# Nanobody recognition of a LEA-2 domain protein

The target is the late embryogenesis abundant protein LEA-2 subgroup domain-containing protein from Parvicella tangerina.

Target sequence: MKTGVKIGTAVAGTGFSLGLFGLWFSNQIDYQPISIQVHTISATAINFKVVFSVENPTQFNVKVSKQFYEIFIAGHLVSKASAEQSFRVMKRGTSTLLVDLQIKFDDIKEKIPAFNGVDMMLLNDLQVTVSGKLSAKIGVLPVFPIPIRSYFTIGDLL

Starting nanobody, numbered sequentially along the chain: QVQLVESGGGLVQAGGSLRLSCVVSGSVSSFAPVGWYRQAPGKQRELVAAIIVEDLTSYVDSVKGRFTISKDNAKKTVYLQMNSLKPEDTADYFCNLRRGRGGTLNVWGQGTQVTVSS

Modelled complex:
């Protein structure tokens, strides 16, 4: 047996196994949106938090280093946000993640094409999707970004 | 639990003005959408103007430039200022409030009659 073949197989297998491990780990992390906490409503914007419960059923501690969020209203992207505060979910543990978000009324008006008088009376029924990606590591090993999502309506904020 | 009471209707000559008031009682967000609708005899009820916040308003084309919707959150009142009134503005005027959270509340007032004589 050629040593190069075994070494090449081990390297390819290791790289493939690390990719599969990263995907497997990210798929093991559970989350649930628990609540929505409205902080302020002004004439220009709604400031609120989405509260997630994040469960790590694995034997590995994970550290989230960056968070990226997009807010969609009626399928249209209206806002983006990010956070760089570190957040840990210990092995076999659960943590609460509070996500600070903002929707500006001008963004609704500008980015939802058919928004007019009829749609204003239906504003409460507009679907809101908060779509997030958590950049995470186990020690120094990056894992695939952990997706989190919350679905609700504008009426849930007002 | 939530109630809407309209007032301010009446008989007015063409070219005149009226201000309708919709007083909101009960516990509801001051940012809930409020609309003024009207219904002329033999016609379907139509949206005239809507407001969420002071800078987010809309109007049906036939009243743009003549009618102004506004709100006073301290008095829990939504106003419709109607200027340059025309006989075709003759209708019952109703306010409507739609509450988002819980999703179940769609409240109408009793209406106030506006009659514009030629």
């Amino acid at each position: 047996m050629k040593t190069g073949v075994k070494i090449g197989t081990a390297v390819a297998g290791t790289g493939f196994s690390l990719g599969l491990f990263g995907l497997w780990f990210s798929n093991q992390i559970d989350y649930q949106p628990i609540s929505i906490q409205v902080h302020t409503i002004s004439a220009t914007a709604i400031n609120f938090k989405v509260v997630f419960s994040v469960e790590n059923p694995t034997q590995f501690n994970v550290k989230v280093s960056k968070q990226f969020y997009e807010i969609f209203i009626a399928g249209h992207l209206v806002s983006k946000a990010s956070a760089e505060q570190s957040f840990r979910v210990m092995k076999r543990g659960t943590s609460t993640l509070l996500v600070d978000l903002q929707i500006k009324f001008d963004d609704i008006k500008e980015k939802i094409p058919a928004f007019n008088g009829v749609d204003m009376m239906l504003l409460n029924d507009l679907q809101v999707t908060v779509s997030g990606k958590l950049s995470a590591k186990i020690g120094v090993l990056p894992v695939f970004p952990i997706p989190i999502r919350s679905y609700f309506t504008i009426g849930d904020l007002l | 639990q939530v109630q809407l009471v309209e007032s301010g209707g009446g008989l007015v000559q063409a070219g005149g003005s009226l201000r309708l008031s919709c007083v909101v009682s009960g516990s509801v967000s001051s940012f809930a959408p409020v609309g003024w609708y009207r219904q002329a005899p033999g016609k379907q009820r139509e949206l005239v103007a809507a407001i969420i916040v002071e800078d987010l308003t809309s109007y049906v084309d036939s009243v743009k430039g003549r009618f102004t919707i506004s709100k006073d959150n301290a008095k829990k009142t939504v106003y419709l200022q109607m200027n340059s009134l025309k006989p075709e503005d003759t209708a019952d005027y109703f306010c409507n409030l739609r509450r988002g959270r819980g999703g179940t509340l769609n409240v109408w007032g009793q209406g106030t009659q506006v009659t514009v004589s030629s």

All structures and binding effects described here are computed, and experiments might show something different.

## 1. G100D

In the starting design, which is the first reference, Gly100 of CDR3 only grazes the target's Asn124 and Gly155. Replacing it with aspartate is predicted to leave binding essentially unchanged, so the substitution is not kept. Asp100 finds no lasting partner, which may be why the added charge matters so little.

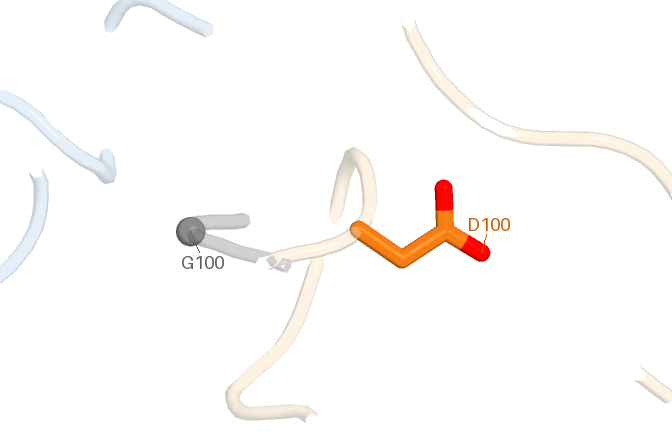
G100D, with the old binder laid onto the new pose, in a scheme of gray for old side chains, orange for new and blue for target residues, none of which is close enough to draw here. Each close-up shows one of several predicted models, with close polar atoms joined by dashes; only those that persist from model to model count as bonds in the text.

## 2. A50V, L56E and S58F

All three positions lie in CDR2. Ala50 rests against the target's Met120 and Met121, Leu56 meets its Phe105, Lys109, Phe115 and Met120, and Ser58 hydrogen-bonds to its Gly117 backbone.

The variant is expected to be a much weaker binder and is discarded. It cannot be placed reliably on the target. A carboxylate in largely nonpolar surroundings, a lost hydroxyl and added bulk are all plausible causes, but their effects cannot be separated.

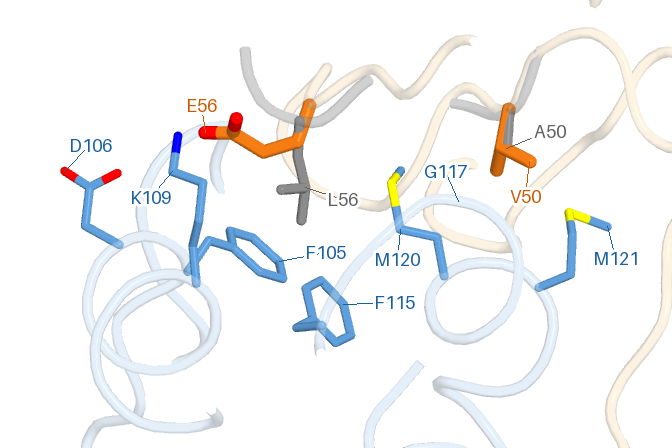
L56E and A50V, laid onto the earlier pose, near target residues Phe105, Lys109, Phe115, Met120 and Met121.

## 3. P33V

Pro33 of CDR1 lies against the target's Met121 and Asn124. Valine here is predicted to diminish binding, and proline stays. The binding geometry becomes uncertain. Although the two residues are similar in size, only proline ties its side chain back to the backbone, a restraint that may hold the loop in shape.

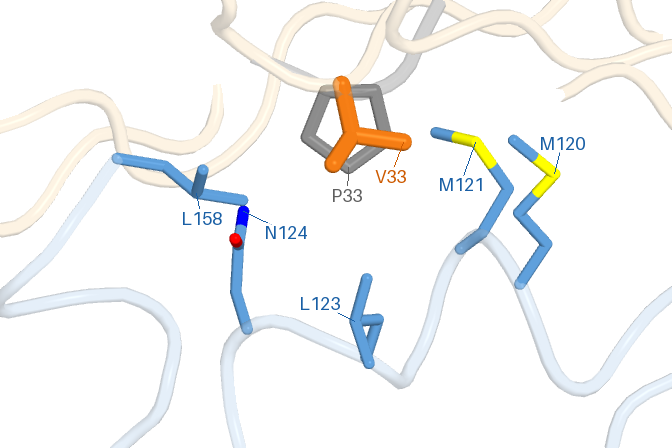
P33V beside target residues Met120, Met121, Leu123 and Asn124.

## 4. I52V

Ile52 of CDR2 contacts Met120 and Leu123 in a target helix. Shortening it to valine is predicted to boost binding, and this variant becomes the reference.

Val52 keeps the contact with Leu123, while the binder's Arg101 loses its packing against target Asp156. The contacts alone do not explain the gain. Possibly the smaller, still nonpolar side chain lets CDR2 settle more comfortably.

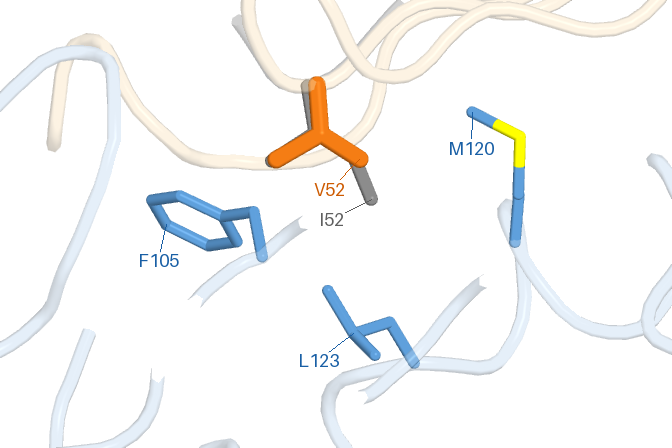
I52V with target residues Phe105, Met120 and Leu123.

## 5. F31Y, V34W and G100Y

In CDR1, Phe31 leans on the target's Ile41 and Ser42, and Val34 just reaches its Met121. Gly100 skims target Asn124 and Asp125. With these aromatic substitutions, the nanobody is expected to be a weaker binder, and the reference stands.

Tyr31 keeps the old contacts and adds a hydrogen bond to the Ile41 backbone, but Trp34 remains marginal and Tyr100 has no consistent partner. The last two may add bulk without useful contact, although no single substitution can be blamed.

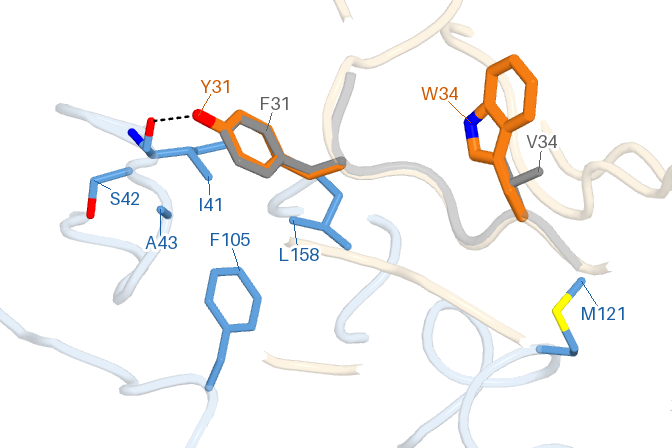
F31Y and V34W near target residues Ile41, Ser42 and Met121.

## 6. P33W

In the current reference, Pro33 sits against the target's Met120 and Met121. Tryptophan in its place is predicted to diminish binding sharply and is rejected. No dependable complex emerges. The indole is probably too large for a site so close to the helix, and proline's restraint is lost as well.

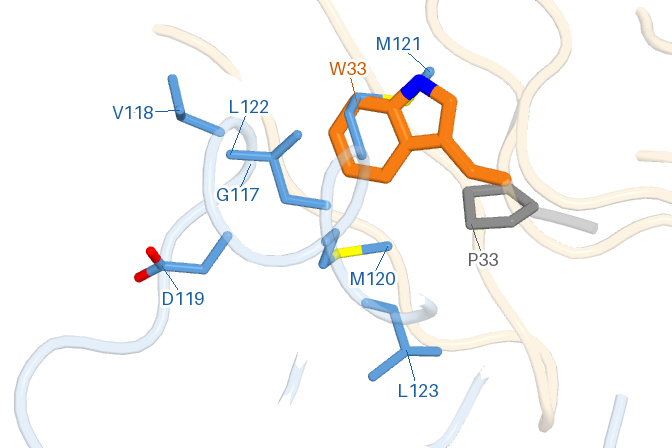
P33W, laid onto the earlier pose, with target residues Gly117 through Leu123.

## 7. V52T

Val52 touches the target's Leu123, and threonine exchanges one of its methyl groups for a hydroxyl. A much weaker binder is expected, so valine remains. The variant has no well-defined binding mode. Because the shape hardly changes, polarity is the likely cause: a hydroxyl among nonpolar side chains gives up water with little in return.

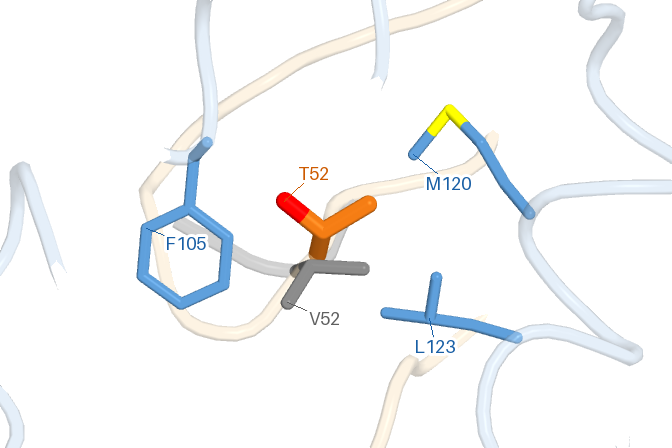
V52T, laid onto the earlier pose, near target residues Phe105, Met120 and Leu123.

## 8. P33Q

This variant puts glutamine where Pro33 meets the target's Met120 and Met121. The substitution is predicted to diminish binding greatly and is not retained. The model cannot settle on a pose. A flexible, polar side chain seems a poor substitute for a compact ring against the methionines.

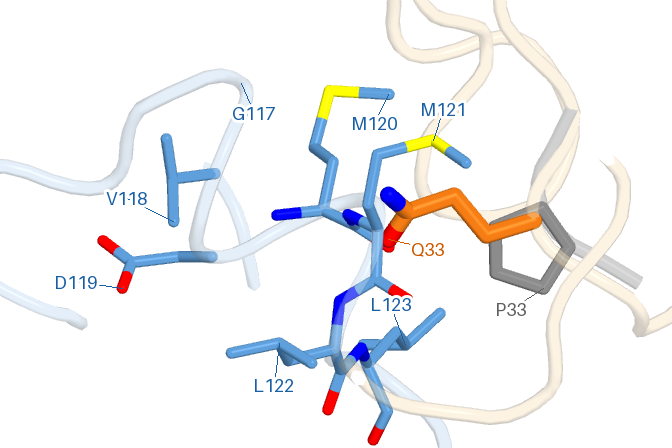
P33Q, laid onto the earlier pose, beside target residues Met120, Met121 and Leu123.

## 9. R98W

Arg98 of CDR3 lies along the target's Met121. The tryptophan variant is expected to be a weaker binder, leaving the reference unchanged.

Trp98 reaches both Met121 and Leu122 of the target. Elsewhere, the backbone of binder Asp55 hydrogen-bonds to target Lys109, and binder Leu56 contacts target Phe115. These additions do not account for the loss, and they show that a more extensive interface need not score as a better fit.

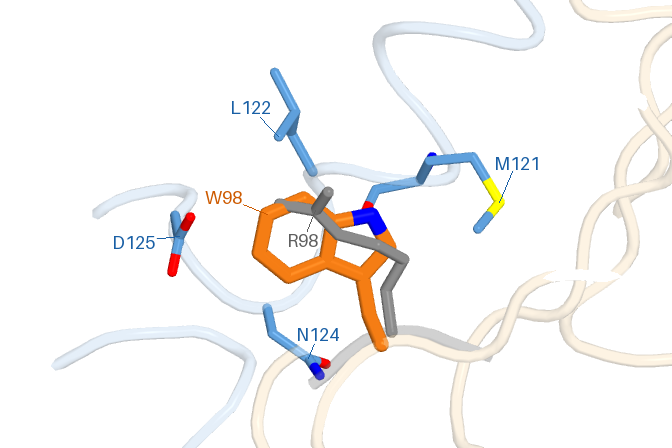
R98W with target residues Met121, Leu122, Asn124 and Asp125.

## 10. F31I, P33I and R99F

Phe31 contacts the target's Ile41 and Ser42, Pro33 meets its Met120 and Met121, and Arg99 of CDR3 brushes its Asn124. Together the substitutions are predicted to diminish binding severely, and all are dropped. The nanobody's placement is unresolved. Losing proline is a reasonable suspect given the single substitutions there, but the other changes may contribute.

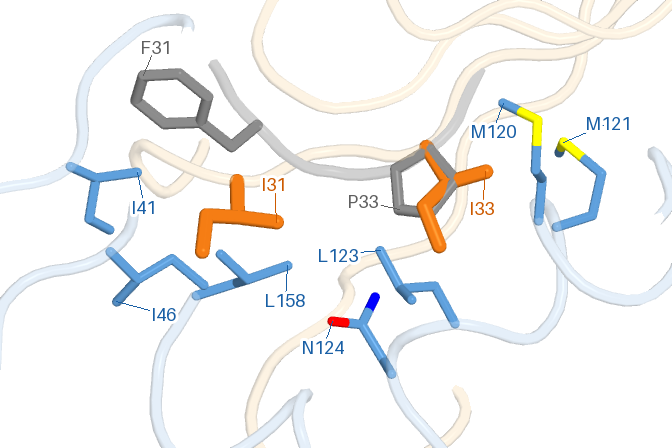
F31I and P33I, laid onto the earlier pose, near target residues Ile41, Met120, Met121 and Leu158.

## 11. S29V, V53G and G102S

Ser29 of CDR1 lightly touches the target's Leu158, Val53 of CDR2 nestles against its Ala43 and Phe105, and Gly102 of CDR3 has no regular partner. This combination is expected to give a weaker binder and is set aside.

Val29 makes no persistent contact, and Gly53 hardly reaches the valine's former partners. The Ser102 backbone gains a hydrogen bond to target Asp125, and binder Glu54 now meets Ala43. These gains may not repay the lost nonpolar packing at position 53, though that substitution is not tested alone.

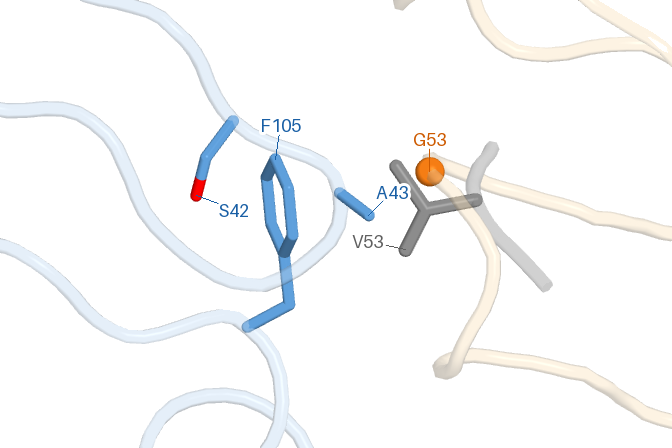
V53G near target residues Ser42, Ala43 and Phe105.

## 12. L56F

Leu56 contacts the target's Phe105, Lys109 and Met120. With phenylalanine here, the nanobody is expected to be a stronger binder, and it becomes the new reference.

Phe56 keeps those partners and adds target Ile108, Phe115 and Leu123. The ring probably fills this hydrophobic pocket more completely than leucine does. Nearby, binder Asp55 and Ser58 gain contacts with target Ala43 and Met120, respectively, while Pro33 loses touch with Met120.

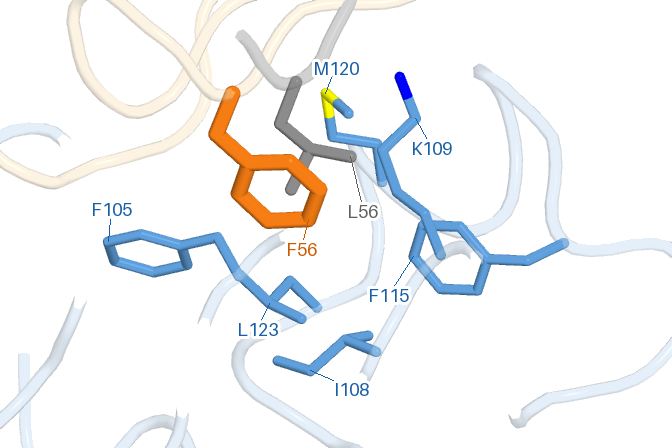
L56F among target residues Phe105, Ile108, Lys109, Phe115, Met120 and Leu123.

## 13. G100K

Gly100 has only glancing contact with the target's Asn124 and Asp125. Lysine at this position is predicted to diminish binding, so the reference keeps glycine.

Lys100 lies against target Asn124 and Gly155 and hydrogen-bonds to Thr153. The binder's Arg98 gains a backbone hydrogen bond to Asn124, and its Arg101 reaches target Asp156 and Leu158. However, the new contacts of Asp55 and Ser58 disappear. Gains in CDR3 may come at the expense of CDR2, but the contacts give no clear explanation.

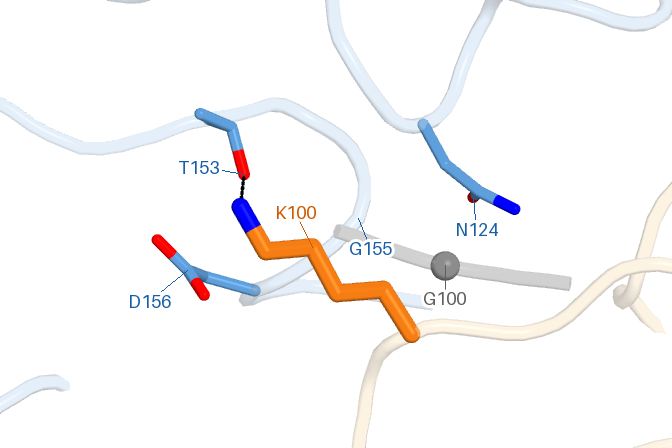
G100K with target residues Asn124, Thr153, Gly155 and Asp156.

## 14. F31N, R99Q and G100K

Phe31 now rests on the target's Ile41 and Leu158, while Arg99 and Gly100 sit at the fringe of its Asn124. The combination is predicted to boost binding, and all three substitutions enter the reference.

Asn31 keeps the phenylalanine's partners, and the Gln99 backbone hydrogen-bonds to Asn124. Lys100 forms a salt bridge with target Asp156 and hydrogen bonds to Thr153 and the Asn124 backbone. In CDR1, Ser29 bonds to the Leu158 backbone, and Pro33 gains Leu158 and target Leu123. Some CDR2 contacts with Leu123 and Met120 are lost.

Since G100K alone is unfavorable, the gain depends on at least one companion substitution. Removing the neighboring arginine's charge, or the bulk at position 31, may allow the lysine to reach Asp156.

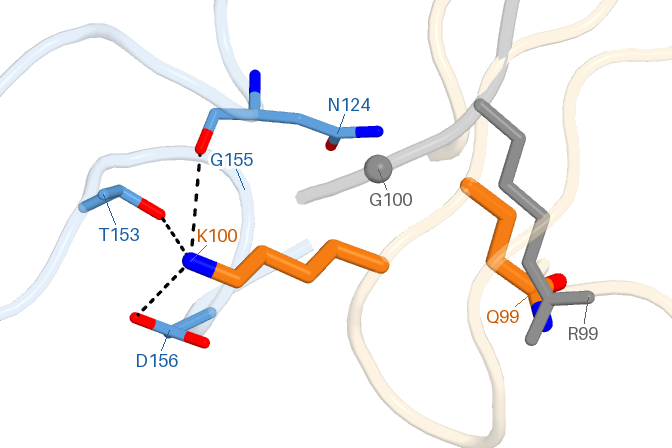
G100K and R99Q near target residues Asn124, Thr153, Gly155 and Asp156.

## 15. N31W, P33I and T57W

Asn31 contacts the target's Ile41 and Leu158, Pro33 meets its Met121, Leu123 and Leu158, and Thr57 of CDR2 grazes its Lys109 and Met120. The resulting nanobody is expected to be a far weaker binder and is not kept. No trustworthy pose is found. Crowding by the tryptophans, loss of proline, or both could be responsible.

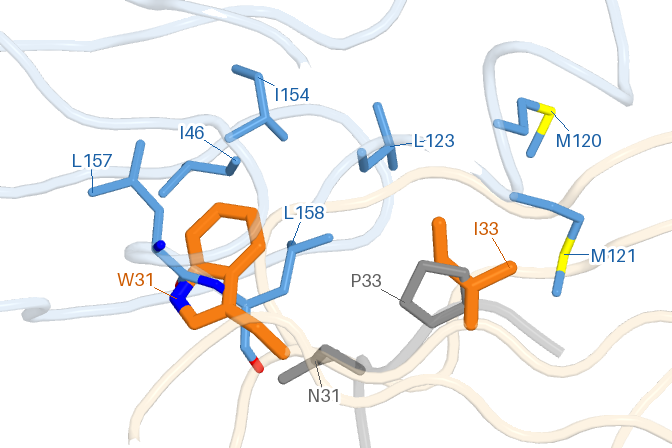
P33I and N31W, laid onto the earlier pose, near target residues Met121, Leu123 and Leu158.

## 16. S29Y, P33L and L105P

Ser29 hydrogen-bonds to the target's Leu158 backbone, Pro33 touches its Met121, Leu123 and Leu158, and Leu105 of CDR3 just reaches its Asn124. These substitutions are predicted to diminish binding markedly, and the reference holds.

Tyr29 loses the hydrogen bond, Leu33 contacts only target Met120 and Met121, and Pro105 has no stable partner. Binder Gln99 and Lys100 also release Asn124. CDR2 regains some packing, but the hold of CDR1 and CDR3 appears disrupted, and the cause cannot be assigned to one substitution.

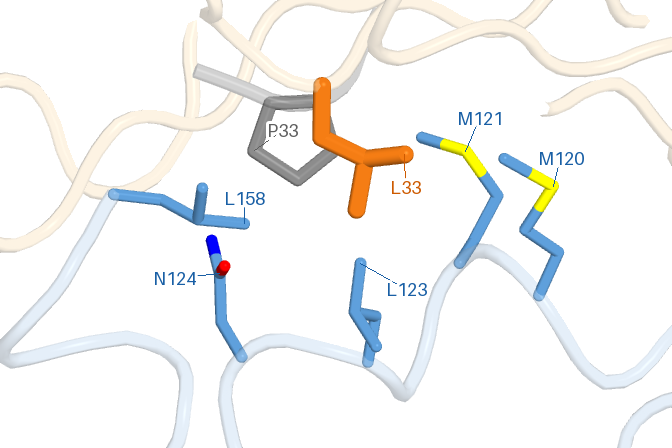
P33L with target residues Met120, Met121, Leu123 and Leu158.

## 17. S29P

Here proline alone replaces Ser29, the hydrogen-bond partner of the target's Leu158 backbone. The variant is expected to be a much weaker binder, so serine is retained.

Pro29 makes only faint contact with Leu158, and binder Pro33 and Val52 lose that residue too, despite some new packing elsewhere. Proline cannot donate a hydrogen bond and may also bend the loop, which suggests that serine helps secure the target's terminal residue.

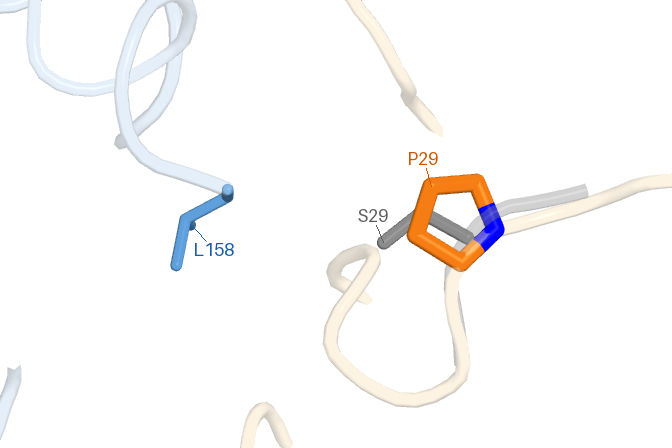
S29P beside target residue Leu158.

## What the target favors

The best design is variant 14, which carries F31N, I52V, L56F, R99Q and G100K. It has a confidently modelled interface and is expected to be a much stronger binder than the starting nanobody.

Final sequence: QVQLVESGGGLVQAGGSLRLSCVVSGSVSSNAPVGWYRQAPGKQRELVAAIVVEDFTSYVDSVKGRFTISKDNAKKTVYLQMNSLKPEDTADYFCNLRQKRGGTLNVWGQGTQVTVSS

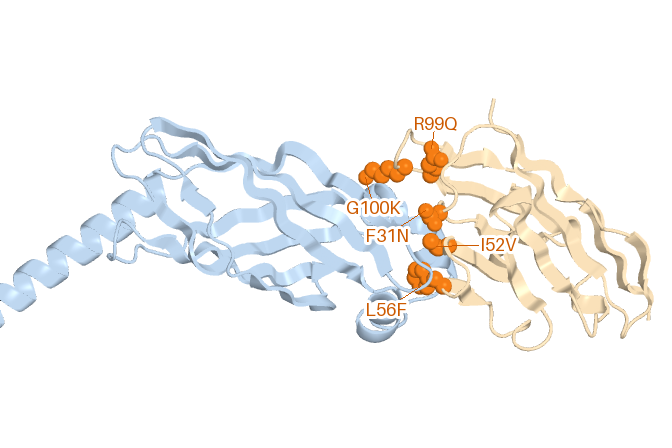
The final complex, with the target pale blue, the binder pale orange and side chains that differ from the start shown as orange spheres.

The predictions favor a closely fitted nonpolar surface against the target's Met120 and Met121, supplied by binder Pro33, Tyr37, Leu47, Ala50 and Val52, with Arg98 alongside. Position 52 prefers a small hydrophobic side chain, whereas position 56 benefits from an aromatic ring in the pocket formed by target Phe105, Ile108, Lys109, Phe115 and Met120. The binder's Val53 covers the adjoining Ala43 and Phe105.

Polar anchors surround this core. Binder Ser58 and Ser29 bond to the target backbone at Gly117 and Leu158, respectively, and Arg101 engages the target's last few residues. Lys100 pairs with target Asp156, but is favored only in the design that also has Asn31 and Gln99.

The predictions argue against replacing the binder's Pro33, placing a hydroxyl at position 52, or introducing proline at 29 or tryptophan at 98. Extra contacts alone are an unreliable guide, since several variants gain them and are still expected to be weaker binders.